# Shaping a nanobody against an S4 domain protein

The target is an RNA-binding S4 domain-containing protein from Lactobacillales: MFNNENEGWILKQQVILETEFMTLGQMLKETTVIGSGGQAKWYLAENTVLVDGEPENRRGRKLYPGMMIEVPDVGTFFMVKKGKVNNEAE

The starting nanobody is: QVQLQESGGGLVQAGGSLRLSCVASGRTSSIISSVWFRQAPGKERKFVAAIFEGNTYYAESVKGRFTISRDNAKNTVHLQMNSLKPEDTAVYYCHSLFLRTRKAYWGKGTQVTVSS

A model of the two together, with the target as the first chain:
Amino acid sequence: MFNNENEGWILKQQVILETEFMTLGQMLKETTVIGSGGQAKWYLAENTVLVDGEPENRRGRKLYPGMMIEVPDVGTFFMVKKGKVNNEAE
Amino acid sequence: QVQLQESGGGLVQAGGSLRLSCVASGRTSSIISSVWFRQAPGKERKFVAAIFEGNTYYAESVKGRFTISRDNAKNTVHLQMNSLKPEDTAVYYCHSLFLRTRKAYWGKGTQVTVSS
Repeated sequence: MFNNENEGWILKQQVILETEFMTLGQMLKETTVIGSGGQAKWYLAENTVLVDGEPENRRGRKLYPGMMIEVPDVGTFFMVKKGKVNNEAE
Repeated sequence: QVQLQESGGGLVQAGGSLRLSCVASGRTSSIISSVWFRQAPGKERKFVAAIFEGNTYYAESVKGRFTISRDNAKNTVHLQMNSLKPEDTAVYYCHSLFLRTRKAYWGKGTQVTVSS
């Protein structure tokens, strides 16, 4: 469904949160958009990343489940938490 | 172009329940995701619950007491709040991401006050 309304970049990836949130800098590192957390400031200064459609240049921006992050020339990411686990284990 | 309005807030005694609604109007579309946040006086907004692609997510402080749901036919998102505690006192905001605009919009907020 979502793919058809925007015929440009349609590859979507899910980023799994282990806690209530992660920062944008952490997300960029975990998705290997940047090689280390130290690169986040420079990357965001040179690339317009969108969080829920708004430009964001703060590496400390908190990302919660359901948020959409668009990274230019890389793709679109959605923040999710581990799915419903009917049994405990966690 | 999109406007969100929360309703259903108010004053309730501890242990009580409230049901919040967030209604979208204007040039809407399918909602990709919706998130409830809350903000107590002097504090930052905090995540409460989210719904995305049929999955629901909750902050630990509300898990088991709150339920997020959505009625796509009415462009409405709900937050059922049970077993309310004084620490749930806050202004509650909805935040919905729309497919057409690829942007999220904030509601105006609705006050929830839980007295002991």

The site combines target strand residues, including Gly66, Met68, Glu70 and Phe78, with loops carrying Asp52, Tyr64 and Pro65. The binder meets it with all three binding loops (CDRs) and part of its framework. Numbering is sequential along each chain and follows no antibody scheme.

All structures and binding outcomes here are computational predictions, not measurements. Each mutant is built on and compared with the working design, the best sequence so far.

## CDR1 and its neighbouring loops

Problem: What does I32L/L97R, in CDR1 and CDR3, do to the starting design?

Solution: Predicted binding is much weaker. Binder Ile32 originally rests against target Phe2 and Phe78, and Leu97 against target Asp52 and Met68. Arginine might seem a natural partner for that aspartate, but the mutant cannot be placed reliably, and neither substitution can be blamed alone.

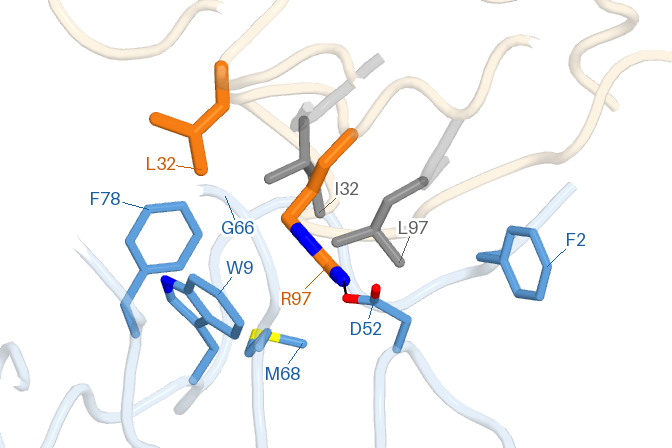
I32L/L97R is shown with old side chains gray, new ones orange and target residues, including Asp52, Met68 and Phe78, blue. Throughout, dashed lines are the polar contacts of just the one model drawn; the text counts only contacts that most of the models share.

Problem: How does I32L/L97F fare?

Solution: Computed binding falls sharply. Phenylalanine keeps position 97 hydrophobic, yet no dependable complex emerges. Its ring may be too bulky beside target Met68, or the shared I32L may harm both mutants.

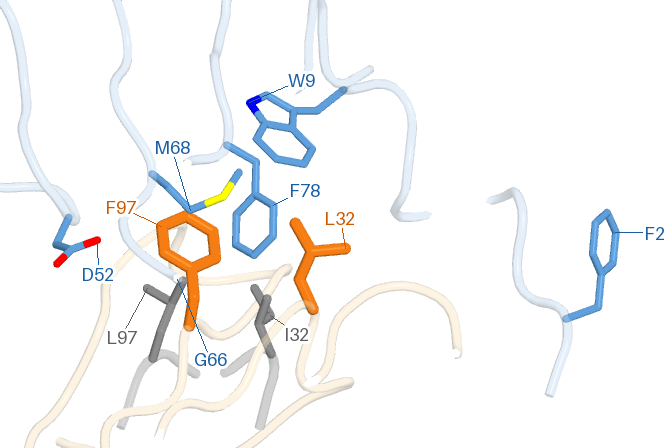
I32L/L97F appears with target Phe2, Asp52, Met68 and Phe78.

Problem: What follows from S33N/F52V, in CDR1 and CDR2?

Solution: The mutant is predicted to bind far worse. Binder Ser33 normally hydrogen-bonds to the backbone of target Gly66, while Phe52 covers target Gly66, Phe78 and Val80. The new arrangement is uncertain, but asparagine could crowd that backbone and valine leave the patch uncovered.

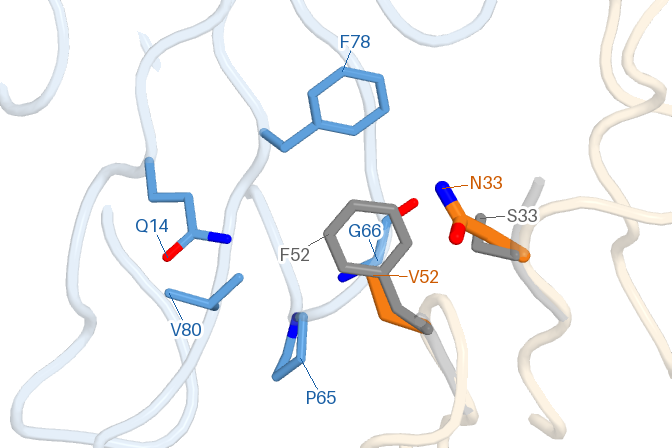
S33N/F52V is overlaid on the earlier pose beside target Gly66, Phe78 and Val80.

Problem: What does I32M do alone?

Solution: It is expected to reduce affinity greatly. Position 32 trades target Phe2 and Phe78 for Trp9, the binder shifts, and its Phe52 loses target Gly66. Isoleucine's branched shape seems to matter beyond its hydrophobicity. The starting sequence remains the working design.

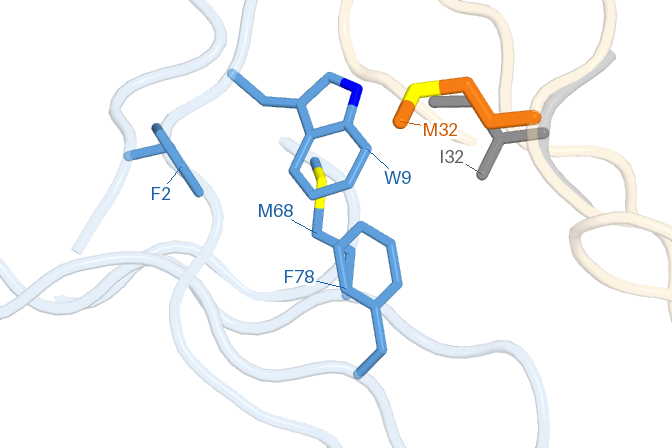
I32M appears with target Phe2, Trp9 and Phe78.

## CDR2 and the base of CDR3

Problem: How does N55I/H95Y, in CDR2 and CDR3, compare?

Solution: Predicted binding is stronger, and this becomes the working design. Binder His95 simply touches target Asp52, whereas Tyr95 also hydrogen-bonds to it and reaches target Met67. Position 55 exchanges a glancing approach to target Lys84 for contact with Gly83, and binder Arg102 gains a backbone hydrogen bond to target Gly53. Tyrosine's hydroxyl and ring plausibly suit this partly polar, partly greasy spot, though the credit belongs to the pair.

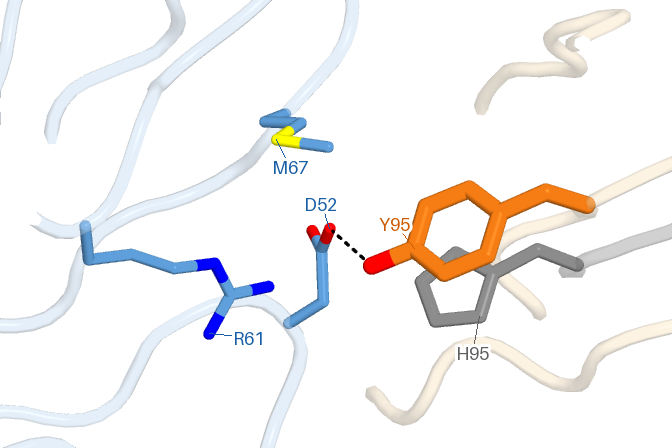
H95Y appears with target Asp52, Arg61 and Met67.

Problem: What happens when Y57F removes a hydroxyl from CDR2?

Solution: Computed binding drops steeply. Binder Tyr57 lies against target Pro65, Lys81 and Gly83, while the mutant finds no reliable placement. No hydrogen bond is evident for the hydroxyl, so the contacts leave this loss unexplained.

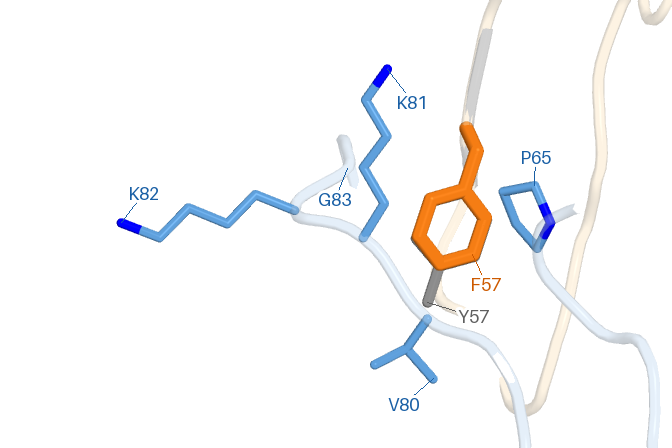
Y57F is overlaid on the earlier pose beside target Pro65, Lys81 and Gly83.

Problem: What is the effect of F52M/Y95S?

Solution: A large loss of affinity is expected, with the binder's position unresolved. The pair removes one ring from target Phe78 and Val80 and another from target Asp52 and Met67. Flexible methionine and short serine probably cover less, though either could be responsible.

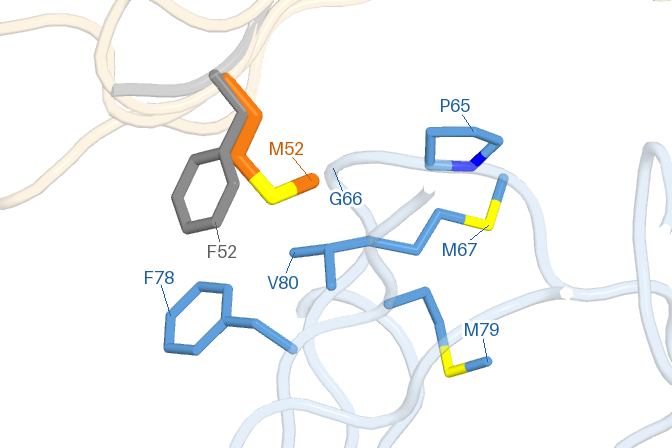
F52M is overlaid on the earlier pose beside target Gly66, Phe78 and Val80.

Problem: How does L97P in CDR3 fare?

Solution: It is predicted to bind much worse. The binder docks differently, with position 97 leaving target Asp52 and Met68 for Trp9. Proline restricts the backbone and lacks an amide hydrogen, so it may distort the loop.

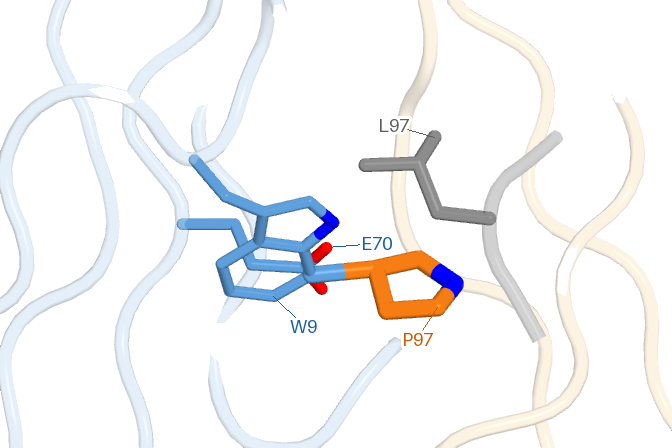
L97P appears near target Trp9 and Glu70, with the old binder overlaid on the new pose.

Problem: What does A50V do in CDR2?

Solution: Predicted binding weakens greatly. Binder Ala50 sits against target Pro65, but valine meets target Gly66 in a different binding arrangement. There is probably little room for its extra methyl groups.

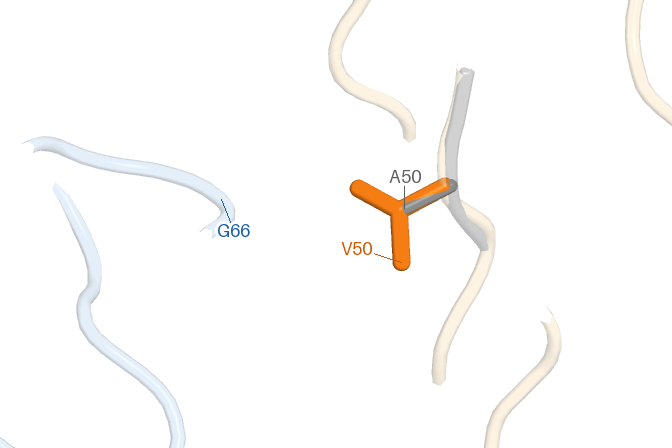
A50V appears near target Gly66, with the old binder overlaid on the new pose.

Problem: And A104R in CDR3?

Solution: Computed binding goes far down. Binder Ala104 nestles against target Asp52, their backbones hydrogen-bonded. The mutant has no trustworthy placement, and arginine's bulk may prevent that close approach despite its complementary charge.

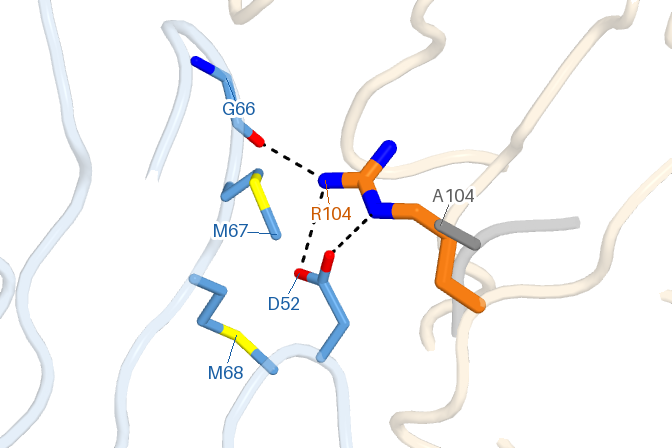
A104R appears with target Asp52, Met67 and Met68.

## The central patch and its surroundings

Problem: The working design still carries only N55I/H95Y. What does adding V35I in CDR1 do?

Solution: It is expected to enhance affinity and joins the working design. Binder Val35 only grazes target Pro65, whereas Ile35 rests against target Met67. The extra carbon likely fills a hydrophobic gap while preserving the branched shape.

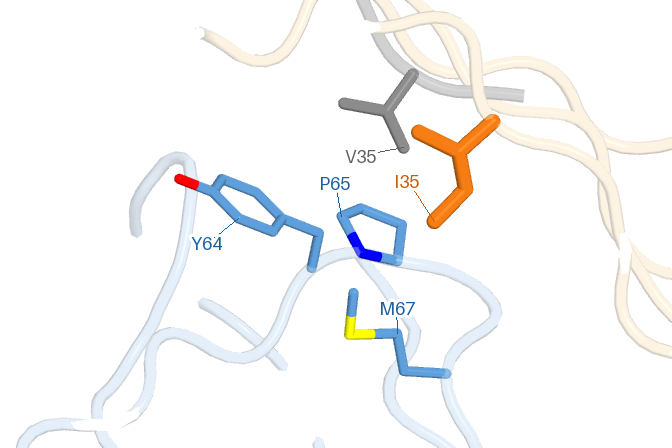
V35I appears with target Tyr64, Pro65 and Met67.

Problem: How does E53Q/L99R, in CDR2 and CDR3, compare?

Solution: Predicted binding is far weaker. Beforehand, binder Glu53 skims target Gln14 and binder Leu99 has no lasting partner. In the rearranged complex, Gln53 brushes target Ile10, Gln14 and Ala89, and Arg99 meets target Asn6. The more positive charge might favor another orientation, but the sparse original contacts explain little.

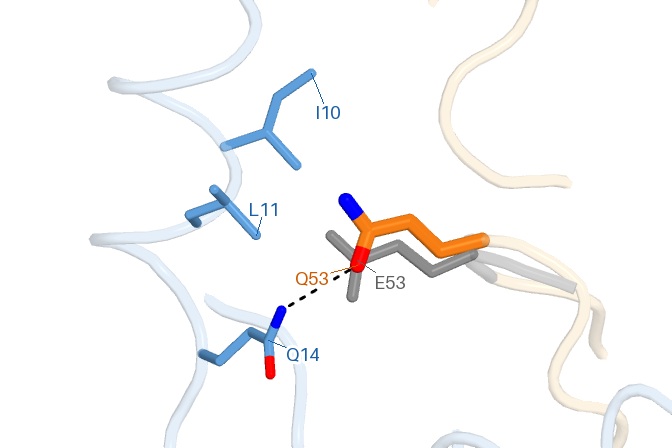
E53Q appears near target Ile10 and Gln14, with the old binder overlaid on the new pose.

Problem: What comes of enlarging a CDR2 ring with F52W?

Solution: The mutant is predicted to bind much worse. Position 52 leaves target Gly66, Phe78 and Val80 for Leu11 and Gln14, and the binder shifts, separating its Ala50 from target Pro65. Phenylalanine seems to have the fitting size and shape, although valine and methionine appear only in double mutants.

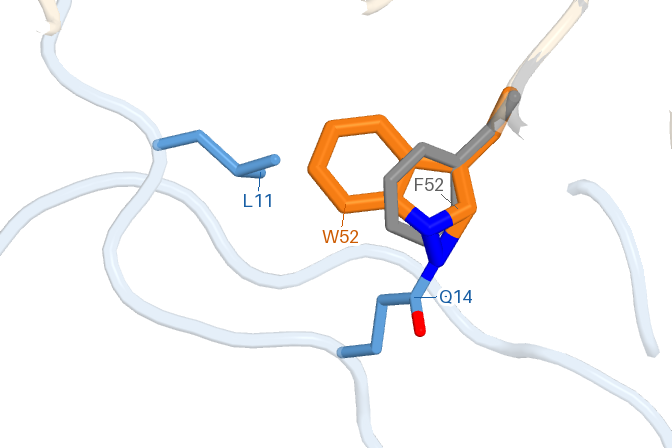
F52W appears near target Leu11 and Gln14, with the old binder overlaid on the new pose.

Problem: What does Y95E do in CDR3?

Solution: It is expected to reduce affinity severely. The hydrogen bond to target Asp52 and the contact with Met67 disappear. Glutamate instead puts a negative charge near that aspartate, probably repelling it.

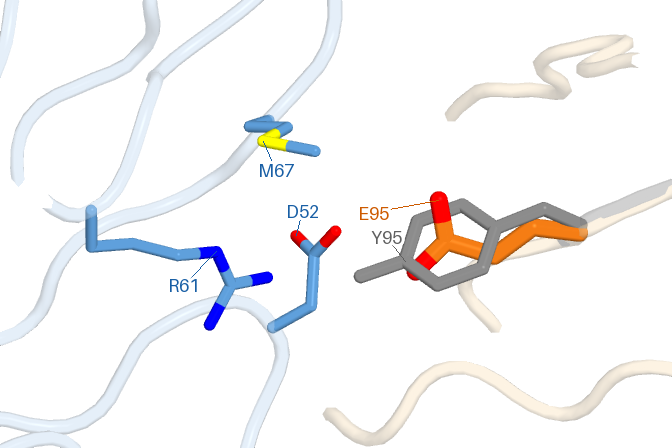
Y95E appears with target Asp52, Arg61 and Met67.

## The rim of the interface

Problem: How does I55K/L99V, in CDR2 and CDR3, fare?

Solution: Computed binding falls a long way, and no convincing complex forms. Neither Ile55 nor Leu99 of the working design holds a persistent target contact, so the contacts offer no explanation.

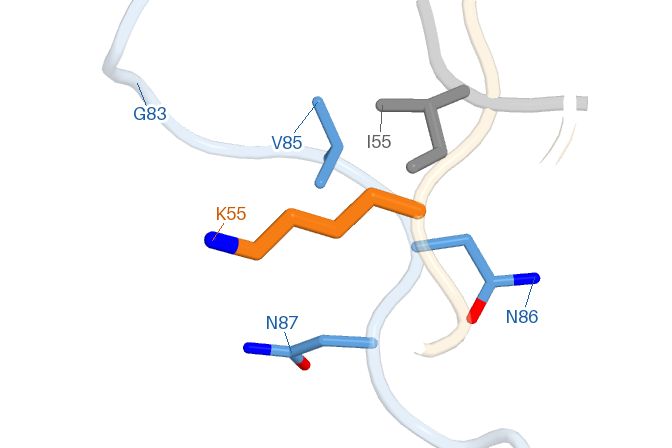
I55K appears with target Gly83, Val85 and Asn86.

Problem: What follows from R102I in CDR3?

Solution: Predicted binding is much weaker, with the docking uncertain. Binder Arg102 lies against target Met68 and forms a salt bridge with target Glu70. Isoleucine offers hydrophobic surface but cannot pair with the acid, a likely reason for the loss.

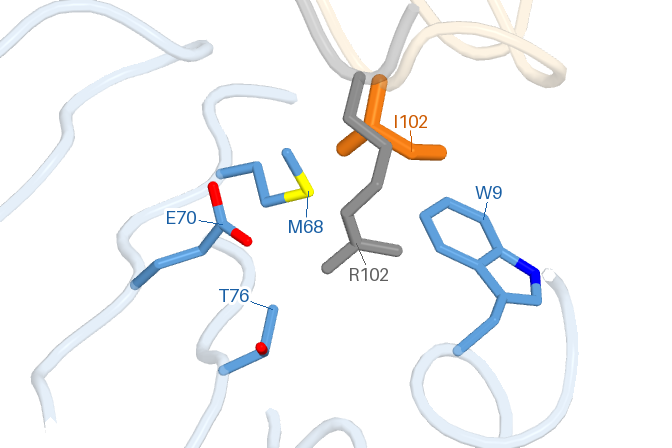
R102I is overlaid on the earlier pose beside target Met68 and Glu70.

Problem: What does Y57M/K103R, in CDR2 and CDR3, do?

Solution: It is predicted to bind far worse and cannot be positioned reliably. In the working design, Tyr57 contacts target Pro65 and Lys81, and Lys103 forms a salt bridge with target Glu54. Arginine preserves the charge, making the missing ring a suspect, but the two effects are not separated.

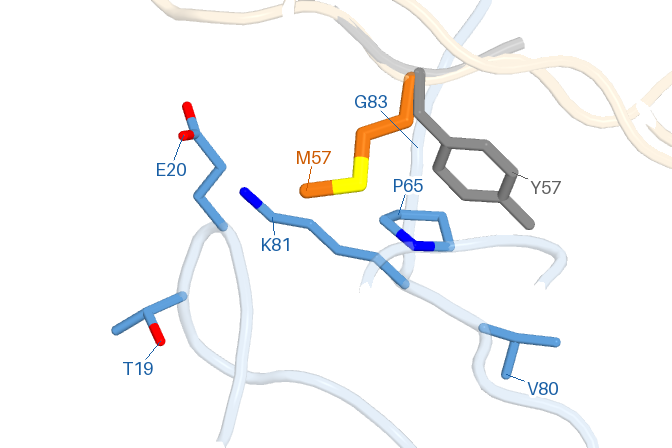
Y57M is overlaid on the earlier pose beside target Pro65 and Lys81.

## The whole interface

The best design carries V35I/N55I/H95Y and is predicted to bind far better than the start: QVQLQESGGGLVQAGGSLRLSCVASGRTSSIISSIWFRQAPGKERKFVAAIFEGITYYAESVKGRFTISRDNAKNTVHLQMNSLKPEDTAVYYCYSLFLRTRKAYWGKGTQVTVSS

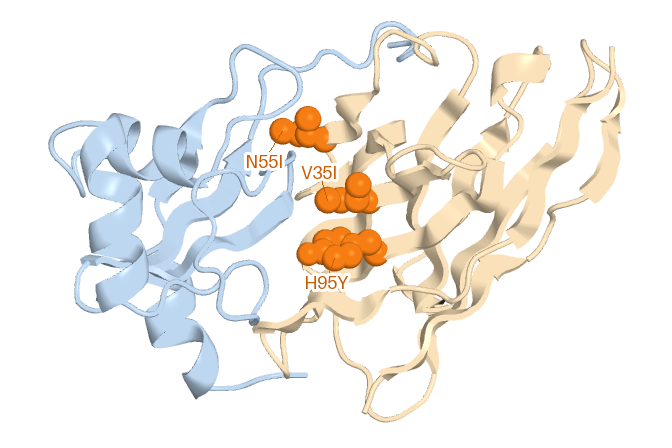
The final complex shows the target in pale blue, the binder in pale orange and the V35I/N55I/H95Y side chains as orange spheres.

The predictions favor a closely fitted hydrophobic center. Binder Ile32 and Phe52 cover target Phe78, while small Ala50 and aromatic Tyr57 meet target Pro65, and framework Phe37 and Phe47 lie against target Tyr64. Both improvements add contact with target Met67, through binder Ile35 and Tyr95, and binder Leu97 covers neighbouring target Met68.

Around this center, they favor matched polar partners: binder Tyr95 and the Ala104 backbone hydrogen-bonding to target Asp52, compact Ser33 bonding to the target's Gly66 backbone, and positive side chains at binder 102 and 103 facing target Glu70 and Glu54.

They disfavor extra bulk at binder 50, 52 or 104, methionine at 32, proline at 97, an acid at 95, and loss of the Tyr57 hydroxyl or Arg102 charge. Chemical similarity alone is a poor guide, since V35I raises computed binding while the similarly modest Y57F sharply lowers it.